Q: The target is peptidyl-tRNA hydrolase, with this sequence: MKQVIVVRSDLEMSKGKIAAQVAHASVIAAFEAYYNHREWFNEWWNSGQKKIVVKVRGEEELVKIYMEAISNGLPASIVRDAGLTELPPGTITAVAIGPAPDDRVDKLTGGLKLL

The starting nanobody, numbered sequentially along its chain, is: QVQLVESGGGLVQAGGSLRLSCAASGRTSHLQDTGWFRQAQGKEREFVATIRRIFGPTYYTNSVKGRFTISRDDATNTVYLQMNSLKPEDTAIYYCAATAVFSPDRPDLEELYDYWGQGTQVTVSS

Computed backbone of the complex, before any changes:
Amino acid sequence: MKQVIVVRSDLEMSKGKIAAQVAHASVIAAFEAYYNHREWFNEWWNSGQKKIVVKVRGEEELVKIYMEAISNGLPASIVRDAGLTELPPGTITAVAIGPAPDDRVDKLTGGLKLL
Amino acid sequence: QVQLVESGGGLVQAGGSLRLSCAASGRTSHLQDTGWFRQAQGKEREFVATIRRIFGPTYYTNSVKGRFTISRDDATNTVYLQMNSLKPEDTAIYYCAATAVFSPDRPDLEELYDYWGQGTQVTVSS
């Protein structure tokens, strides 16, 4: 069981802002699993809540990954941050996939580079 | 792939009540925020209220606090706006809006909502 969080590498975000976006995405996706895939959530929770953070170059890739996760019935979340100083309100910043079986998450995210 | 249909608008006397409904259909399981905006004649559209899916936190514009209550029925994918103690200033077209995107600080910005209904008229006579 793992959760993979995908962030954008094309945004000018401080390390603290990136960390906050990752945290938002992670918590929301974990609650999706808690309500809709309780057995996956419980295994992940009891085995150390493994998280991996990866990156993509833009919003289009981020949204595509999210839509594929939803289409495949995976727990997922998508996050905006209206407080970015250089960016329009509602800029999409992060997606989380899982907690779910490693092979299911890897099909969507296994080719992405670590942050 | 989400459709929103409002109902429950109409004409009401000042001090009266109305209940608006927003029925969601399509791929609704991923919606995070569903809420209401309104537009009075000659004014910009303004935020009224929203309800979040997880734990159901509610958010209201100041002018409706204590008078309006937003709620959600997950079995029917319907969001309600109970409007009590209505004033002539509440006269507007009321729009249901929804998004799948989590916005931690700003549930009141209309540009954050991806899906919109056609609107329902509420008229409050004095």

A: All structures and binding effects here are computed rather than measured.

Q: The first step is E111V, in the binder's CDR3. What does Glu111 touch, and what happens?

A: The starting design has no reliable placement on the target, so no contacts can be assigned. The edit is predicted to be neutral. The placement stays uncertain, and Glu111 is kept.

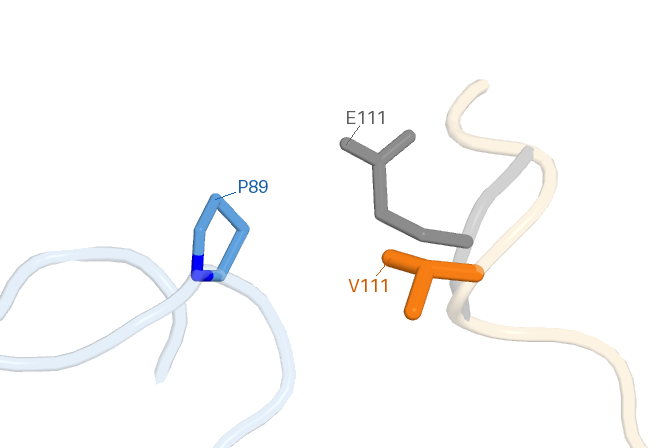
E111V near target Pro89, with the old side chain in gray, the new one in orange and target residues in blue. These views use one predicted model apiece and draw its polar contacts as dashes; the text goes by what most predictions agree on, which may be fewer bonds.

Q: What about T99R, also in CDR3?

A: Thr99 likewise has no known partner. The calculation disfavors the edit, and with the complex still unsettled, contacts cannot say why. Thr99 stays.

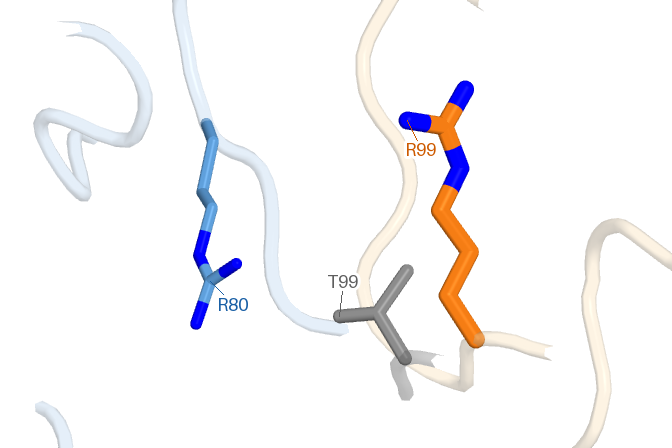
T99R beside target Arg80.

Q: And Q32K, in CDR1?

A: Gln32's contacts are unknown too. Lysine is predicted to weaken binding, again without a dependable geometry to explain it, so the edit is dropped.

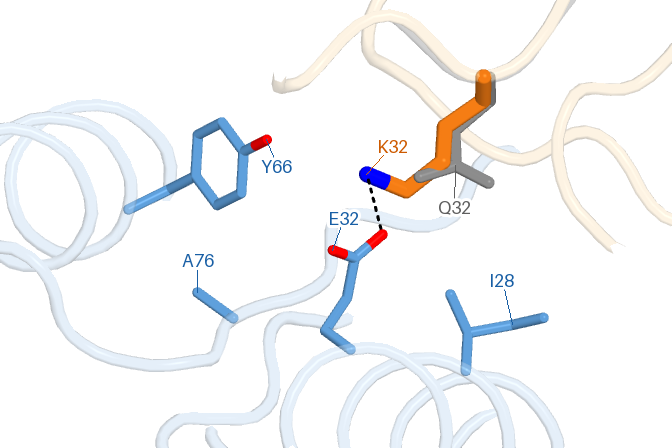
Q32K with target Ile28, Glu32, Tyr66 and Ala76.

Q: Does L112R, in CDR3, change anything?

A: Leu112 cannot be placed either, and the edit is predicted to be neutral. Arginine's position is just as uncertain. The starting design remains the current lead.

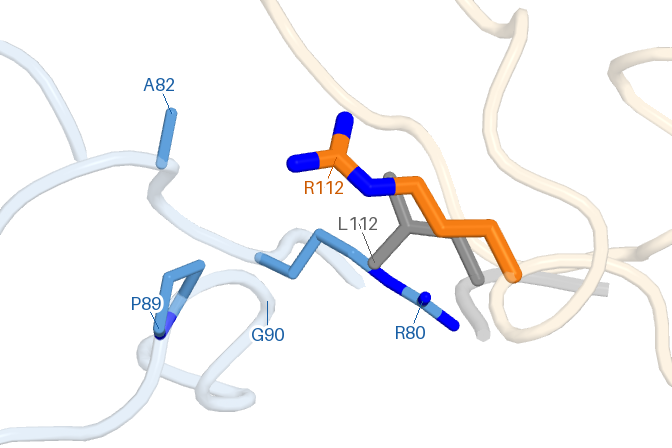
L112R with target Arg80, Ala82, Pro89 and Gly90.

Q: V101A shortens a CDR3 side chain whose partners are undefined. How does it fare?

A: It is predicted to strengthen binding and joins the current lead. A credible complex now emerges, with Ala101 against the target's strand residues Ile78 and Arg80. Perhaps valine's extra methyl groups keep the loop from lying close to that strand.

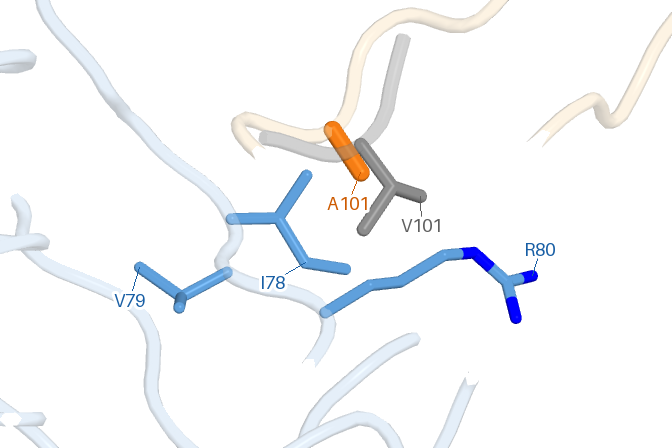
V101A with target Ile78, Val79 and Arg80.

Q: In CDR2, Phe55 rests against target Phe31. What does F55V do?

A: It is predicted to be neutral. Valine still reaches Phe31, suggesting that a ring is not essential here, although binder Arg106 loses touch with target Leu84. Phe55 is retained.

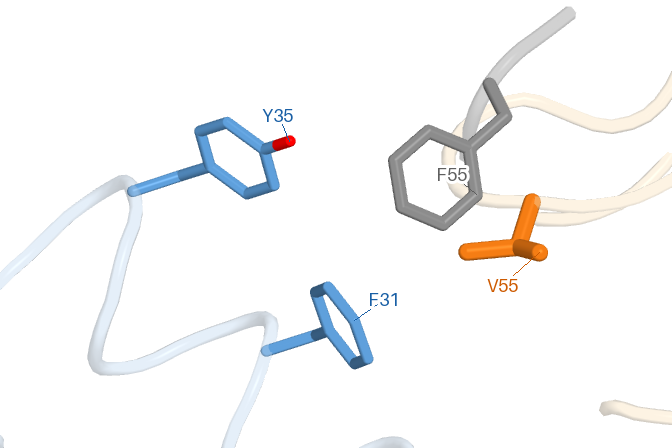
F55V with target Phe31 and Tyr35.

Q: Its neighbor Ile54 also touches target Phe31. What about I54F?

A: The calculation favors it, and it is carried forward. Phe54 spreads over Ile28, Phe31, Glu32 and Tyr35 on a target helix, while binder His30 gains a hydrogen bond to Glu32. The broad ring probably covers this largely nonpolar face better than isoleucine can.

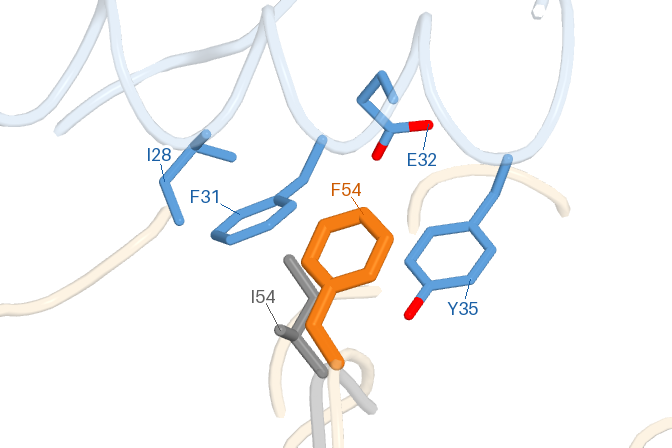
I54F with target Ile28, Phe31, Glu32 and Tyr35.

Q: In the current lead, Glu111 only grazes target Arg80, Pro89 and Gly90. What comes of E111Y?

A: It is predicted to be beneficial and is kept. Tyr111 hydrogen-bonds to the backbone of target Ala82 and lies against Ala82, Pro89 and Gly90. Binder Arg27 also gains a hydrogen bond to target Ser71. Tyrosine seems suited to these small residues, offering a flat ring and a hydroxyl. Valine has neither, though it was tried before the complex settled.

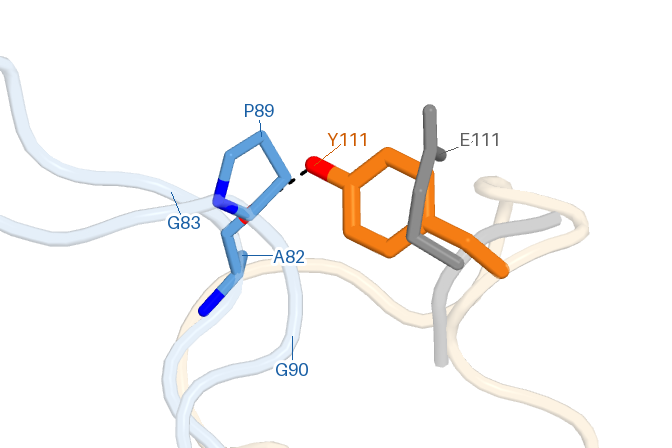
E111Y with target Ala82, Gly83, Pro89 and Gly90.

Q: Thr99 now hydrogen-bonds to target Arg80. How does T99D compare?

A: It is predicted to weaken binding, so threonine stays. Asp99 does form a salt bridge with Arg80, but that may not repay the cost of stripping water from a charge. Since arginine was also disfavored, this position may prefer an uncharged side chain.

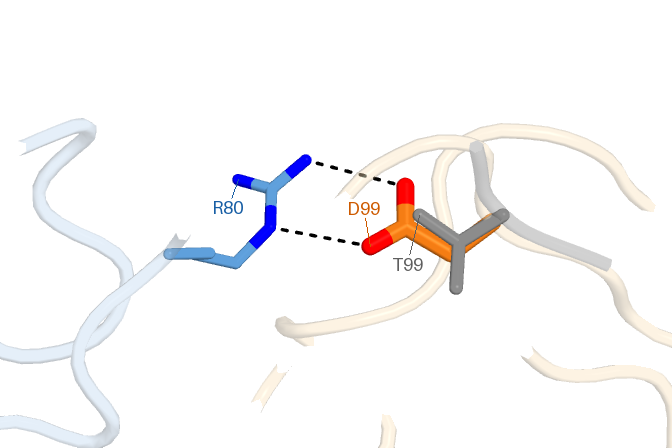
T99D beside target Arg80.

Q: Phe102, in CDR3, contacts target His24 and Ile28, and its backbone hydrogen-bonds to those of Ile78 and Arg80. What does F102Y do?

A: Predicted binding is essentially unchanged, and Phe102 remains. Tyrosine keeps the same contacts, so the shared ring and backbone appear to do the work, with the hydroxyl adding little.

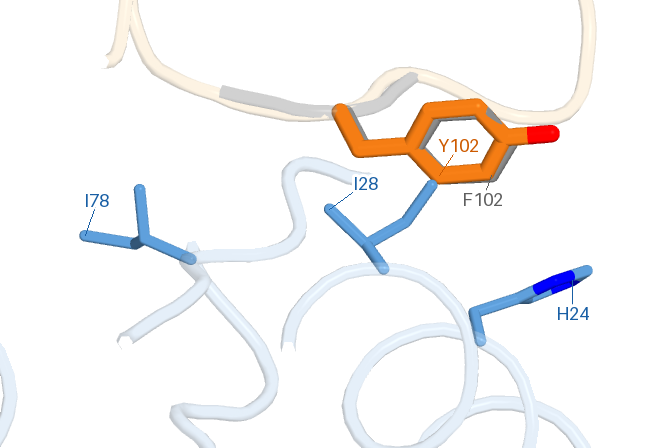
F102Y with target His24, Ile28 and Ile78.

Q: Phe54 covers target Ile28, Phe31, Glu32 and Tyr35. What happens with F54R?

A: The edit is predicted to be deleterious and is discarded. Arg54 forms a salt bridge with Glu32 and still touches Tyr35, but gives up Ile28 and Phe31. The charge pair apparently cannot replace that nonpolar coverage.

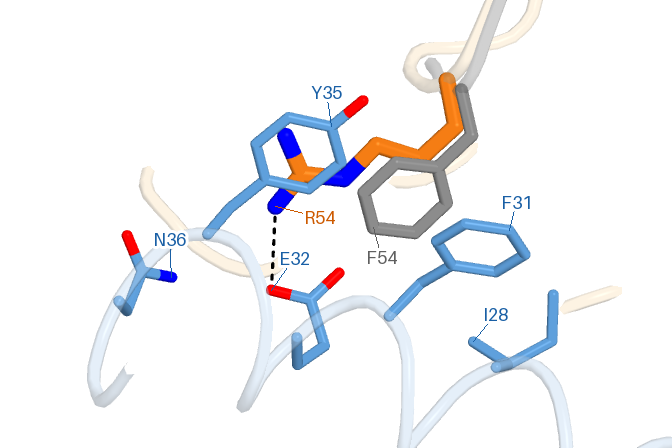
F54R with target Ile28, Phe31, Glu32, Tyr35 and Asn36.

Q: Tyr113, in CDR3, has no consistent contact with the target. What about Y113E?

A: The calculation disfavors it, so Tyr113 stays. Glutamate finds no steady partner either, yet binder Arg27 loses its hydrogen bond to target Ser71, and binder Tyr111 no longer nestles against Ala82. The effect looks indirect, perhaps through the shape of CDR3.

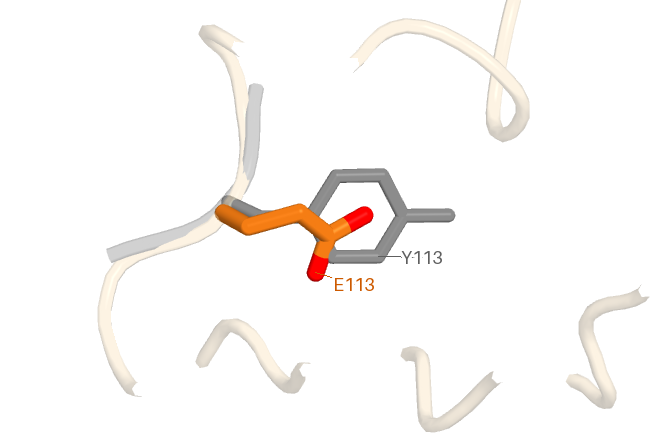
Y113E, with no target residue close enough to be drawn.

Q: F54I restores the original residue where Phe54 spans target Ile28, Phe31, Glu32 and Tyr35. What is the result?

A: It is predicted to weaken binding, and Phe54 is kept. Isoleucine reaches only Phe31. Binder Pro104 gains contact with target Val79, but that seemingly does not make up for the uncovered helix.

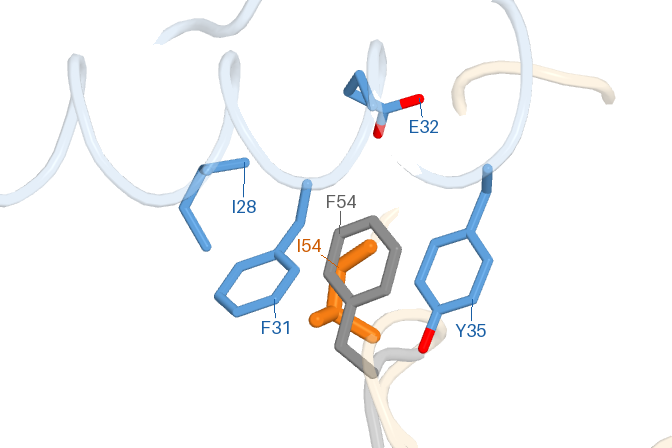
F54I with target Ile28, Phe31, Glu32 and Tyr35.

Q: Ser103, in CDR3, just brushes target Arg80. How does S103K fare?

A: It is predicted to weaken binding sharply, so serine remains. Lysine also only skims Arg80, while other contacts vanish: binder Arg27's hydrogen bond to target Ser71, Ala101's packing with Arg80 and Tyr111's with Ala82. A long, positive side chain near Arg80 may unseat the loop through bulk or repulsion.

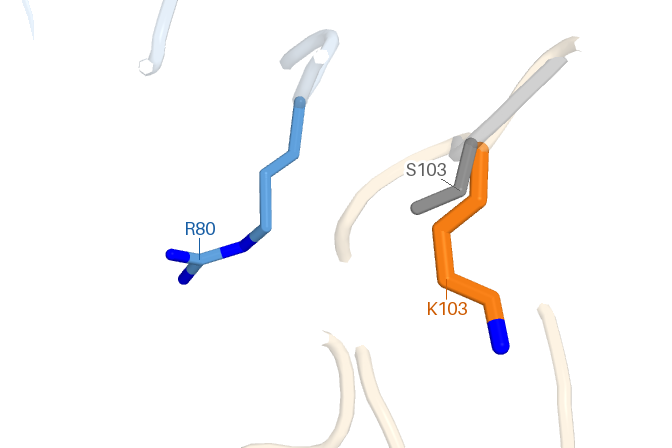
S103K beside target Arg80.

Q: This step combines R53K in CDR2 and A100N in CDR3. Arg53 has a salt bridge with target Glu32, and Ala100 makes faint contact with target Tyr66 and Ile78. What happens?

A: The pair is favored by the calculation, and both edits enter the current lead. Lys53 keeps the salt bridge, while Asn100 leans on Tyr66 and hydrogen-bonds to it. Binder Arg27 and His30 also settle against target Ser71 and Glu32, respectively. Asparagine's amide plausibly suits the tyrosine, but neither edit is tested alone, so the credit cannot be divided.

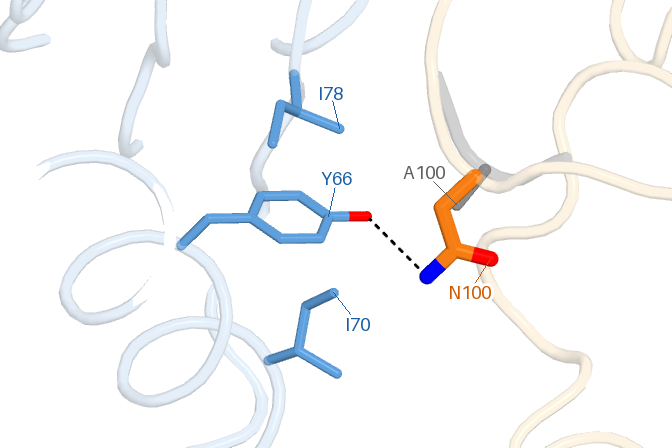
A100N with target Tyr66, Ile70 and Ile78.

Q: What about F54I together with D108E? Phe54 still covers target Ile28, Phe31, Glu32 and Tyr35, while Asp108, in CDR3, has no lasting target contact.

A: Together they are predicted to be deleterious, and neither is kept. Ile54 touches Ile28 and Phe31 but misses Glu32 and Tyr35, and Glu108 finds no steady partner. Binder Ser103 gains a hydrogen bond to target Arg80's backbone. The earlier result for F54I alone points to the lost ring, though D108E's share is unknown.

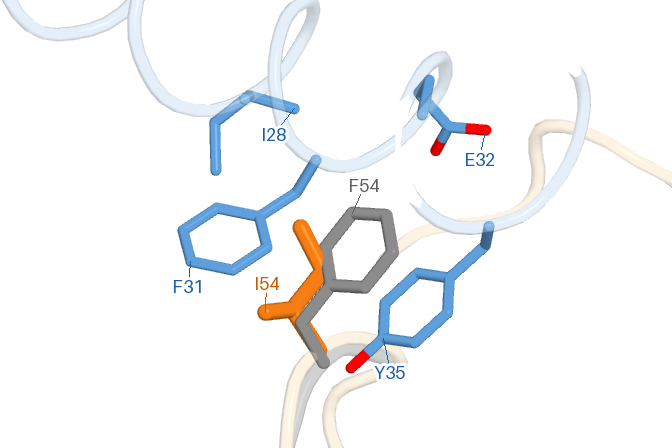
F54I with target Ile28, Phe31, Glu32 and Tyr35.

Q: Which design comes out best overall?

A: The one carrying R53K, I54F, A100N, V101A and E111Y. It is predicted to bind far better than the starting design, with a confidently modelled interface. Its sequence is: QVQLVESGGGLVQAGGSLRLSCAASGRTSHLQDTGWFRQAQGKEREFVATIRKFFGPTYYTNSVKGRFTISRDDATNTVYLQMNSLKPEDTAIYYCAATNAFSPDRPDLEYLYDYWGQGTQVTVSS

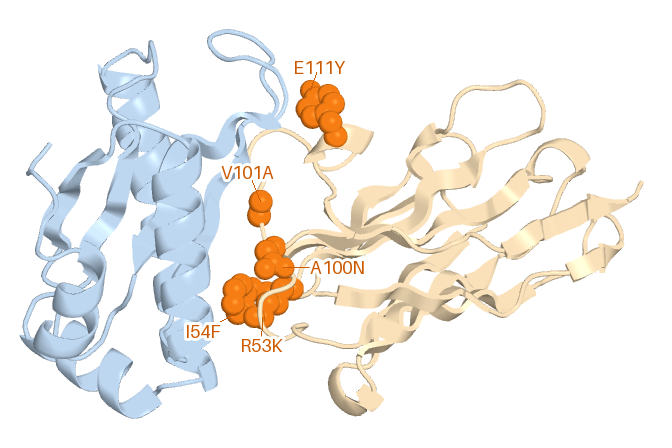
The final complex, with the target in pale blue, the binder in pale orange and side chains that differ from the start as orange spheres.

Q: What does this target want from a binder?

A: Along the target's Ile78 to Arg80 strand, the predictions favor a closely fitting CDR3. That means a small side chain at binder position 101 and an aromatic at 102, whose backbone pairs with the strand while its ring meets target His24 and Ile28. Binder Asp114 adds a salt bridge with Arg80, and tyrosine at 111 suits the target's Ala82, Pro89 and Gly90.

On the helix running through target Ile28 to Tyr35, they favor phenylalanine at binder position 54, while 55 accepts either phenylalanine or valine. In the best model, target Glu32 pairs with binder Lys53 and hydrogen-bonds to binder Gln32. Polar binder residues Asn100 and Arg27 bond to target Tyr66 and Ser71, respectively.

The predictions disfavor a charge of either sign at binder position 99, isoleucine or arginine at 54, lysine at 32, glutamate at 113 and, most strongly, lysine at 103. A new salt bridge is not enough by itself here: the favored designs fit closely, cover the nonpolar patches and add uncharged hydrogen bonds.